The target is the mycothiol-dependent maleylpyruvate isomerase metal-binding domain-containing protein of Mycobacteriaceae.

Target sequence: MLDATYRAARGRIGALAAGLGDHQLRTPVPATPGWTVHDVLAHLVGGAADVLAGRLDGAPGDSWTGRHVAERRLRPIEELLDEWQRAAPAVESSLPQQHTGPNLAADAICHEADLHEALGLPRTDREHWQPFLDVMGYFPGRRLRDTATLVITDELGQEWRCGSGTSVTVLRADGYELLRGVFSRRSRRQIAAWDWSPEPLGQLVDGFGAFGPRDDDQPIPAG

Starting nanobody, numbered sequentially along the chain: QVQLQESGGGLVQAGGSLRLSCTTSGRTSSIKAMSWFRQAPGEEREFVGAIIVAVAFIYYADSVKGRFTISRDNAKNTFYLQMNSLKTEDTAVYYCAAQIRTAQPDSDDFDYWGQGTQVTVSS

Structure prediction before any mutation:
């Protein structure tokens, strides 16, 4: 499950990165302010290395991820991809037994979409990220509790119910946008512009994602 | 149909450890989330922690964070609660619960419940 998901995402991201020129590798990634495409790869590779070595202090916070980038920022992309490929069998065999610490599969899925958006590529395929929509019942709901109920529906008719209050708001949104929003990859303005009924209270928008909305609008790929 | 069976409860001294198991059977591939709840005599049922199965996302109530650990063994269809640094206030009947729908894992609205296992922490 998570091992197969991580392995497939690593393969796709590795293939993408191997085909990029220097200009594309220097492209800023809006979803990770201050990082380029190369830096995102450095983090993915460094995260794998640190999990294998048990170096988890501060994970998955900024000091931990920043170390991955600082250690690898000056290395050629080919060396990073070689490091990742060498670590892969051990990382992938460890994922079914992971109980705590960083979720490398979710991280890879999220960053793959970050890279596609930064590079102007089409959205990633639904089959790759569909299981991650299951978090929709948790992140918005933890901030609502008994003050409201939010019913979320995607274009396939899947439904998530959040909160237990008597005041009901309905949100209809594209499943890919829901994924990006719930993982804090959309701005407050972008989330507020979704199809809400009635118009959302600010706290519904501010509390939608794991770490709240982004400050700046994010690129939205073609469907 | 999903059936849940808790085990591993018992008497333990404060500061000690205990591991609870929840064995799942039936249509286990349909399970979206697994949660532990507990209920002390005369109190309302309290959320302890949960796993969102497809993505292995695990989270805990504040009262147990850092002391309790949730894990799952997919091959054995078993959901675990490792309880360390136990306190007398952890005394309760512990229930595992399962959802087959994408709903709030920390709410009382679960599709299936185990019968419970008693944990008693003595001073």
């Amino acid at each position: 499950m998570l091992d197969a998901t991580y392995r497939a995402a690593r393969g796709r991201i590795g293939a993408l990165a191997a085909g990029l020129g220097d200009h594309q590798l220097r492209t800023p990634v809006p979803a990770t302010p201050g990082w380029t495409v190369h830096d995102v790869l450095a983090h993915l590779v460094g995260g794998a290395a640190d999990v294998l070595a048990g170096r988890l202090d501060g994970a998955p916070g900024d000091s931990w991820t920043g170390r991955h980038v600082a250690e690898r920022r000056l290395r050629p992309i080919e060396e990073l991809l070689d490091e990742w490929q060498r670590a892969a069998p051990a990382v992938e065999s460890s994922l079914p037994q992971q109980h705590t610490g960083p979720n490398l599969a979710a991280d890879a899925i999220c960053h793959e979409a970050d890279l596609h958006e930064a590079l102007g590529l089409p959205r990633t395929d639904r089959e790759h990220w569909q299981p991650f929509l299951d978090v929709m019942g948790y992140f918005p709901g933890r901030r609502l509790r008994d003050t409201a109920t939010l019913v979320i529906t995607d274009e396939l008719g899947q439904e998530w119910r959040c909160g237990s209050g008597t005041s009901v708001t309905v949100l209809r949104a594209d499943g890919y946008e829901l994924l990006r929003g719930v993982f804090s990859r959309r701005s407050r303005r972008q989330i507020a512009a979704w199809d809400w009924s009635p118009e959302p209270l600010g706290q519904l928008v501010d509390g939608f994602g794991a770490f709240g909305p982004r400050d700046d609008d994010q690129p939205i790929p073609a469907g | 149909q999903v059936q849940l069976q808790e085990s591993g409860g018992g008497l333990v001294q404060a500061g000690g450890s205990l591991r609870l198991s929840c064995t799942t059977s039936g249509r286990t591939s349909s399970i979206k989330a697994m949660s532990w709840f507990r209920q002390a005599p005369g109190e309302e049922r309290e959320f302890v922690g949960a796993i969102i199965v497809a993505v292995a996302f695990i989270y805990y109530a504040d009262s147990v964070k850092g002391r309790f650990t949730i894990s799952r063994d997919n091959a054995k269809n078993t959901f675990y609660l490792q309880m360390n640094s136990l306190k007398t206030e952890d005394t309760a009947v512990y229930y595992c619960a399962a959802q087959i729908r994408t709903a709030q894992p920390d709410s009382d609205d679960f599709d299936y419940w185990g019968q419970g296992t008693q944990v008693t922490v003595s001073s």

Every structure described here, and every gain, loss or lack of change in binding, is computed rather than measured.

## Round 1: T102N

Thr102, in the binder's CDR3, rests against the target's Trp160. With T102N, the nanobody is predicted to bind more tightly than the starting design, and the mutation is carried forward. Asn102 makes no lasting contact with the target in this model, so the contacts leave the gain unexplained.

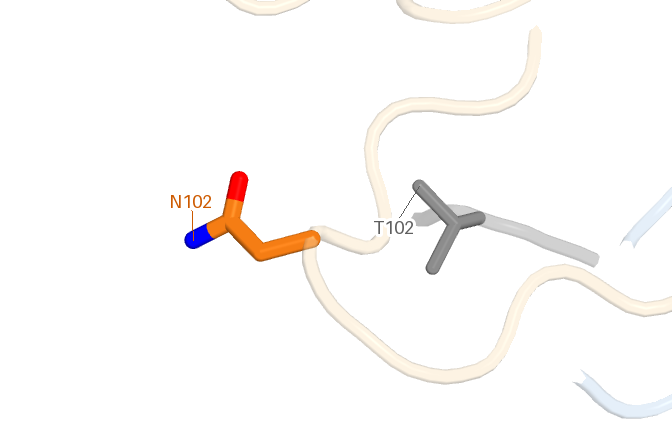
T102N with the old binder laid onto the new pose, the old side chain gray and the new one orange; target residues, blue elsewhere, are too distant to draw. Throughout, dashed lines are the polar contacts of just the one model drawn; a bond that most other predictions lack is treated as absent in the text.

## Round 2: A103S, Q104N, D106G and S107P

Four CDR3 residues change together. Ala103 and Gln104 only graze the target's Trp160 and Arg161, respectively, while Asp106 and Ser107 have no steady partner. The variant is predicted to bind far worse than the best design so far and is set aside. It has no reliable modelled pose. Glycine and proline may disturb the loop's shape, but no single mutation can be blamed.

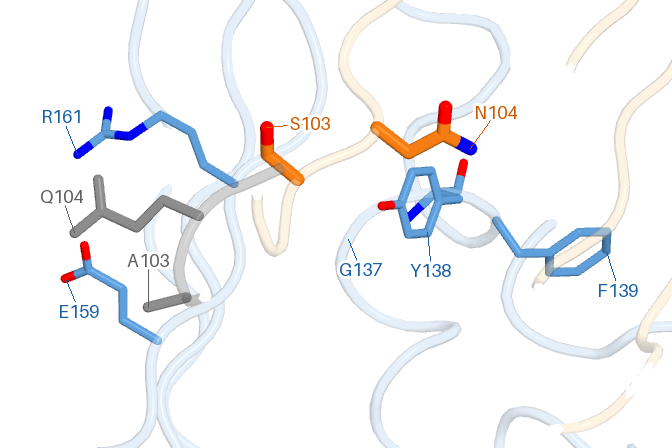
Q104N and A103S laid onto the earlier design's pose, with target residues Gly137, Tyr138, Phe139, Glu159 and Arg161.

## Round 3: Y59D

Tyr59 in CDR2 lies against the target's Tyr138. Between the best design so far and the Y59D variant, the better predicted binder is the former, so tyrosine stays. Asp59 hydrogen-bonds to target Tyr138 and touches Phe139. These contacts probably fail to repay the cost of losing a ring and placing a charge among aromatic side chains.

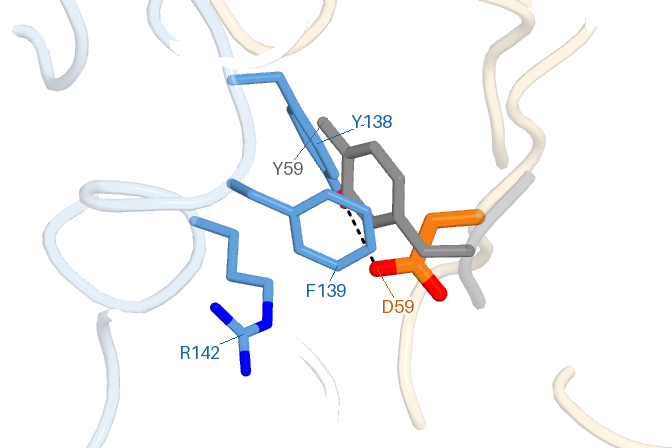
Y59D with target residues Tyr138, Phe139 and Arg142.

## Round 4: D108Y

Asp108 in CDR3 has no persistent contact with the target. One would expect the D108Y variant to bind about as tightly as the best design so far, and it is not adopted. Tyr108 finds no partner either, which likely explains why the change matters so little.

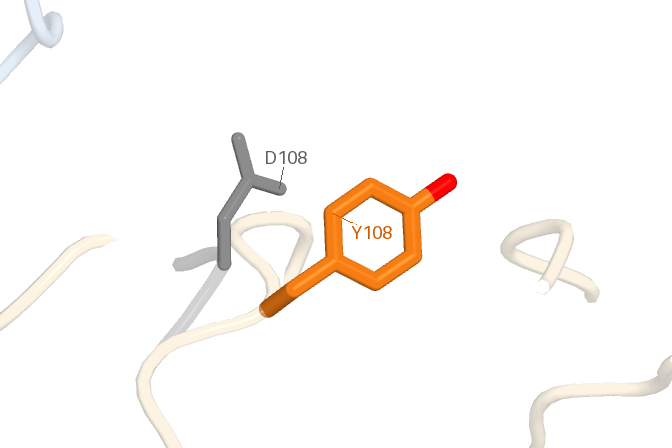
D108Y with the old binder laid onto the new pose and no target residue near enough to draw.

## Round 5: V55I, F57L, D106G and S107R

In CDR2, Val55 touches the target's Phe132 and makes a backbone hydrogen bond to its Asn103, while Phe57 meets target Phe139. Asp106 and Ser107 in CDR3 lack stable contacts. The variant's affinity is estimated to be far lower than that of the best design so far, and all four mutations are dropped. No dependable pose emerges. A poorer CDR2 fit is plausible, but cannot be separated from the CDR3 changes.

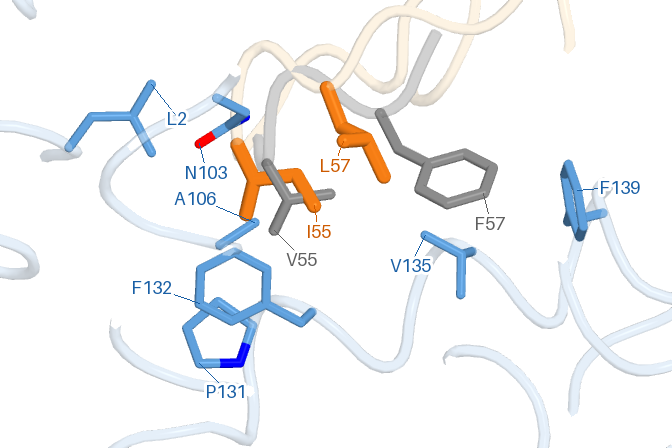
V55I and F57L with target residues including Asn103, Phe132 and Phe139.

## Round 6: A54R

Ala54 in CDR2 just brushes the target's Leu2 and Asp134. What A54R does is greatly strengthen predicted binding, and it joins T102N in the best design so far. Arg54 forms a salt bridge with target Asp134 and lies against Met1 and Pro131. Arginine seems to suit this site by combining a long stem for packing with a positive tip that reaches the carboxylate.

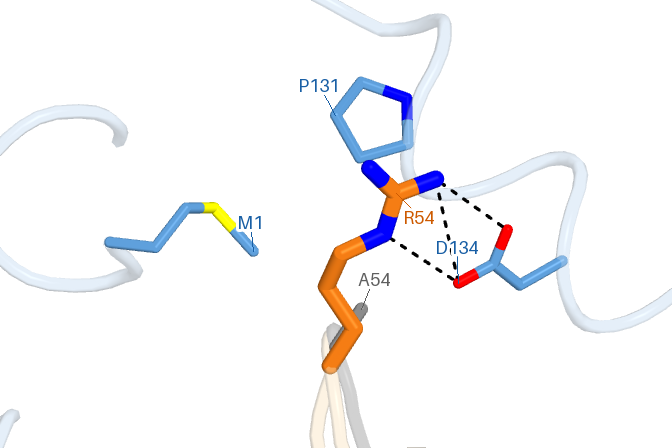
A54R with target residues Met1, Pro131 and Asp134.

## Round 7: Q104S

Gln104 in CDR3 now hydrogen-bonds to the backbone of the target's Gly141 and touches its Cys162. With Q104S, the nanobody is modelled to bind about as tightly as the best design so far, which is retained. Ser104 makes a backbone-to-backbone hydrogen bond with target Arg161, so one polar contact may simply replace another.

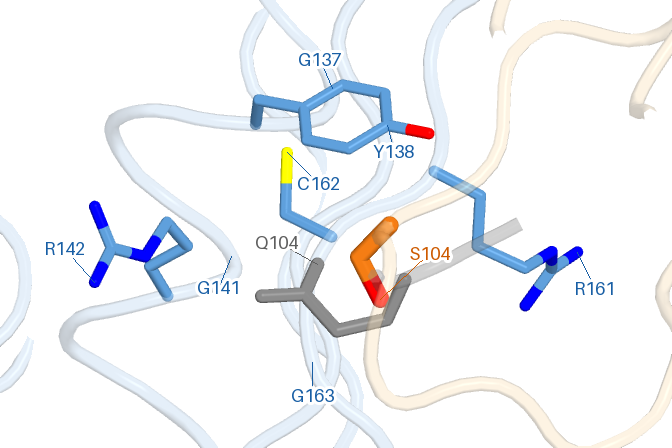
Q104S with target residues including Gly141, Arg161 and Cys162.

## Round 8: F57I

Phe57 in CDR2 sits against the target's Val135 and Phe139. The F57I variant is predicted to bind worse, and the best design so far stands. Ile57 keeps target Val135 and adds Ala106, Phe132 and Phe183, but loses Phe139. In this setting, the aromatic contact may be worth more than the new ones.

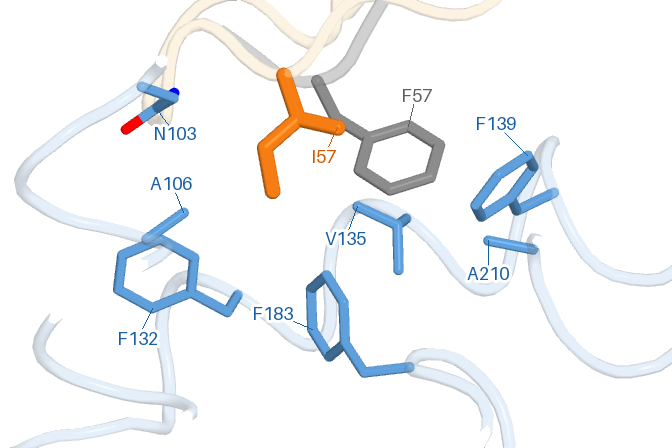
F57I with target residues including Ala106, Phe132, Val135, Phe139 and Phe183.

## Round 9: V55F

The binder's Val55 nestles against the target's Pro131 and Phe132, with its backbone bonded to target Asn103. Of the best design so far and the V55F variant, the former is by far the better predicted binder, so valine remains. The variant cannot be placed on the target with confidence. A phenyl ring is probably too large for the space that valine fills.

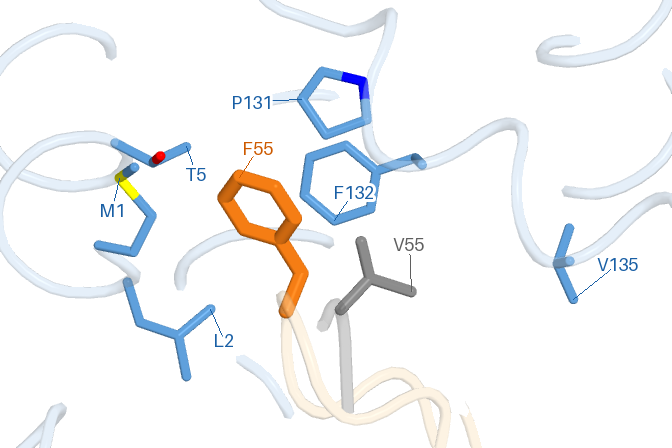
V55F with target residues including Leu2, Pro131 and Phe132.

## Round 10: K32L

Lys32 in CDR1 makes only glancing contact with the target's Tyr138. One would expect the K32L variant to bind much more weakly than the best design so far, and it is discarded. Leu32 touches target Asp134 and Gly137, but the pose shifts. The binder's Ala33 leaves target Tyr138, and its Asp62 loses a salt bridge to target Arg143. Lysine may therefore support the overall orientation, perhaps through its charge.

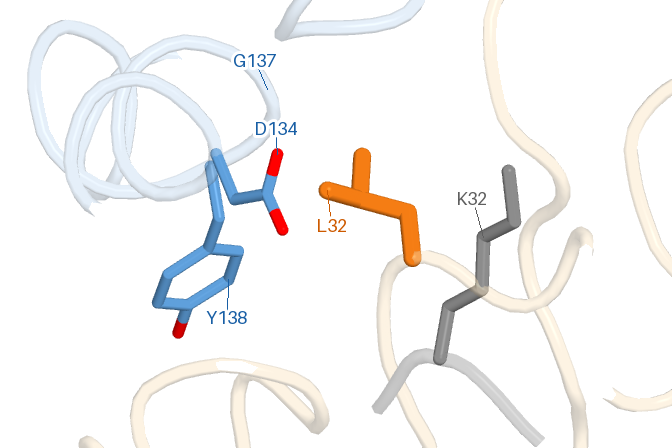
K32L with target residues Asp134, Gly137 and Tyr138.

## Round 11: R54Y

Arg54 in CDR2 pairs with the target's Asp134 and contacts its Met1 and Pro131. The R54Y variant's affinity is estimated to be far below that of the best design so far, so arginine is kept. In a shifted pose, Tyr54 retains target Pro131 and hydrogen-bonds to Thr5, while the binder's Lys32 takes over the salt bridge. Since alanine and tyrosine both fall well short, a positive charge at position 54 itself appears important.

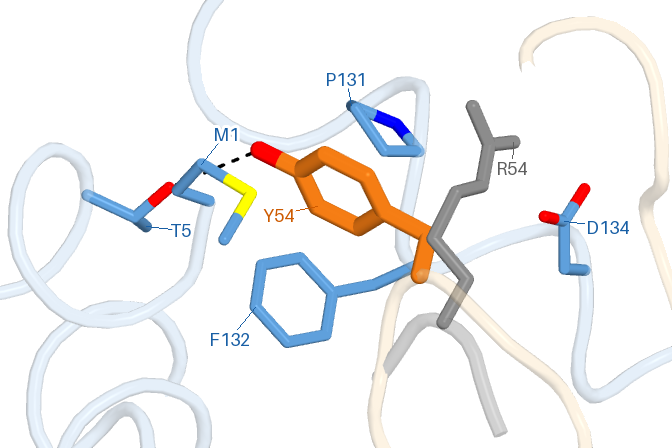
R54Y with target residues including Thr5, Pro131 and Asp134.

## Round 12: F57I, Q104S, P105F and D108N

Phe57 in CDR2 contacts the target's Val135 and Phe139. In CDR3, Gln104 engages target Gly141 and Cys162, Pro105 leans on target Tyr138, and Asp108 has no regular partner. Together, the four mutations improve predicted binding, and all are carried forward.

The binder settles into a different pose, with Ile57 against target Ala106 and Phe132, and Ser104 against target Gly141 and Cys162. Phe105 lies on target Gly137 and Tyr138, making a backbone-to-backbone hydrogen bond with the glycine, while Asn108 skims target Arg145. F57I alone is unfavorable and Q104S alone neutral, so P105F is a plausible contributor, supplying an aromatic ring and the backbone NH that proline lacks. No variant isolates it, however, and the credit belongs to the combination.

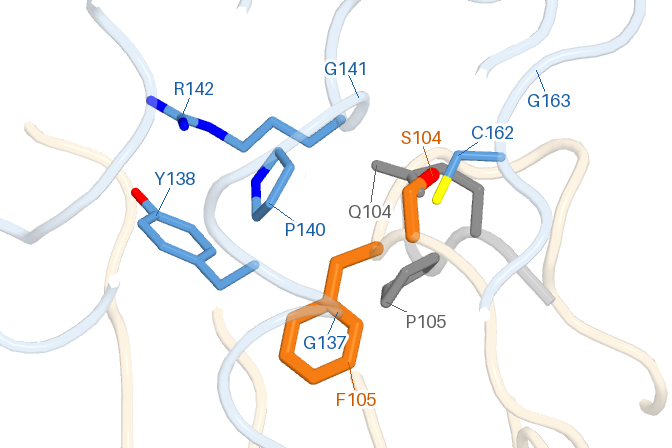
Q104S and P105F with target residues including Gly137, Tyr138, Gly141 and Cys162.

## Round 13: V55S

Val55 in CDR2 still contacts the target's Pro131, Phe132 and Asn103. With V55S, the nanobody is predicted to bind far more loosely than the best design so far, and the mutation is rejected. Ser55 preserves the backbone bond to target Asn103 and touches Phe132, but loses Pro131. Taken with V55F, this suggests a site that needs a compact nonpolar side chain.

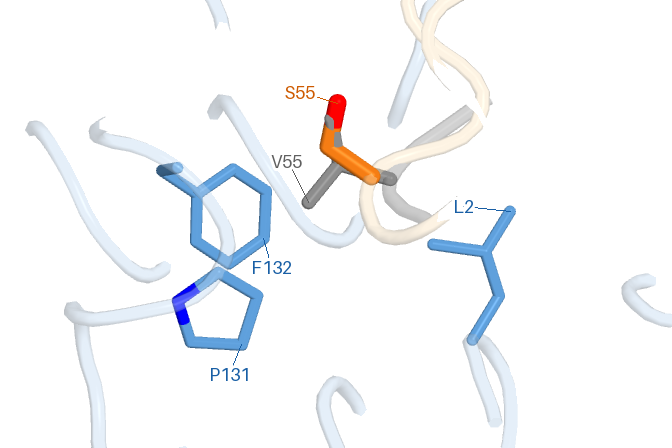
V55S with target residues Leu2, Pro131 and Phe132.

## Round 14: I57L

Ile57 in CDR2 fits against the target's Ala106 and Phe132. The I57L variant is computed to bind worse than the best design so far, so isoleucine stays. Leu57 keeps target Ala106 and reaches Asn103 and Phe183, but gives up Phe132. Because the two side chains are isomers, the difference probably lies in where they branch.

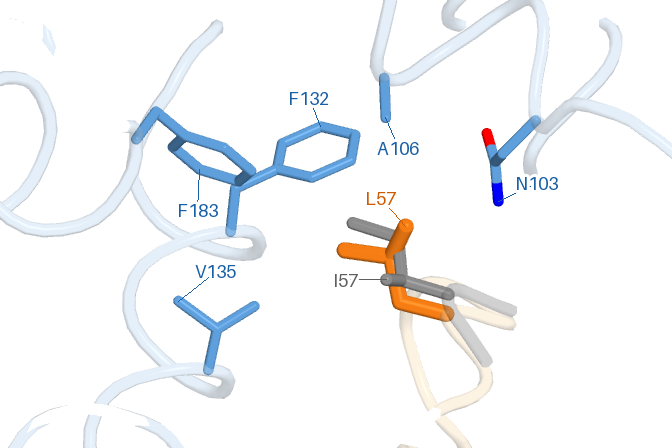
I57L with target residues including Asn103, Ala106, Phe132 and Phe183.

## Round 15: N102W

In the current pose, Asn102 of CDR3 lies along a target strand, touching Trp160 and hydrogen-bonding to the backbones of Glu159 and Arg161. What N102W does is sharply reduce predicted binding, and it is not kept. Trp102 instead meets target Asp134 and Tyr138, the pose moves, and the binder's Ile57 loses target Ala106 and Phe132. The bulky indole probably cannot reproduce asparagine's close polar fit to the strand.

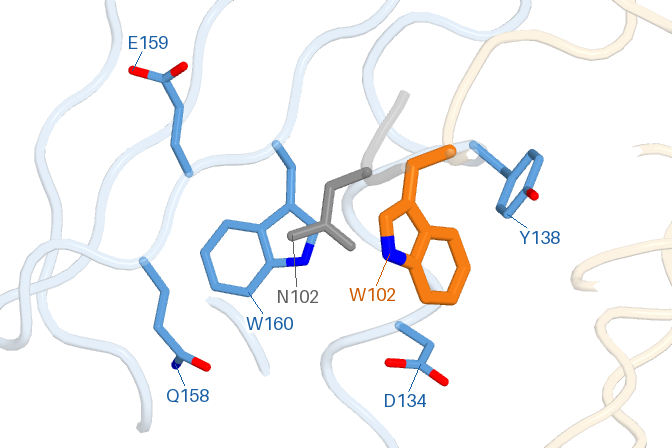
N102W with target residues including Asp134, Tyr138, Glu159 and Trp160.

## What the target favors

The best design overall comes from round 12. It carries A54R, F57I, T102N, Q104S, P105F and D108N, has a confidently modelled interface, and is predicted to bind far better than the start.

Final sequence: QVQLQESGGGLVQAGGSLRLSCTTSGRTSSIKAMSWFRQAPGEEREFVGAIIVRVAIIYYADSVKGRFTISRDNAKNTFYLQMNSLKTEDTAVYYCAAQIRNASFDSNDFDYWGQGTQVTVSS

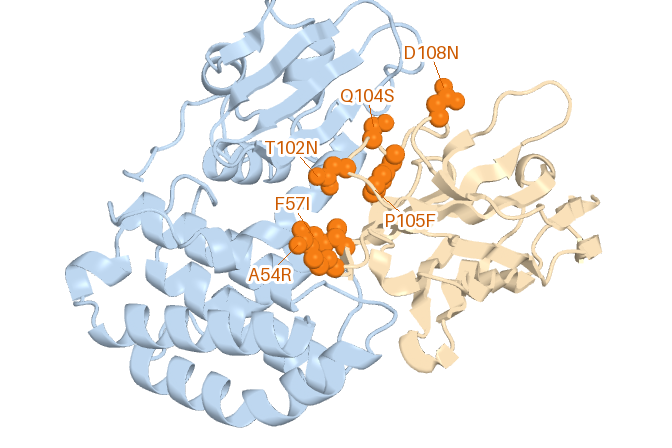
The final complex, with the target pale blue, the binder pale orange and the side chains that differ from the start as orange spheres.

The predictions favor a CDR2 that covers the target's helical surface from Pro131 to Phe139. This calls for arginine at binder position 54 to pair with target Asp134, compact valine at 55, and tyrosine rather than aspartate at 59. Position 57 takes a hydrophobic side chain whose best shape may depend on its surroundings: phenylalanine beats isoleucine in the earlier pose, and isoleucine beats leucine in the later one.

In CDR3, they favor asparagine at 102 along the target strand and, as part of a combination, phenylalanine at 105 against target Tyr138. Binder positions 104 and 108 tolerate the single substitutions tried. The models argue against bulk at 55 or 102, serine at 55, and uncharged replacements for the binder's Arg54 or Lys32. They also counsel caution at binder positions 106 and 107, which are changed only within poorly performing combinations.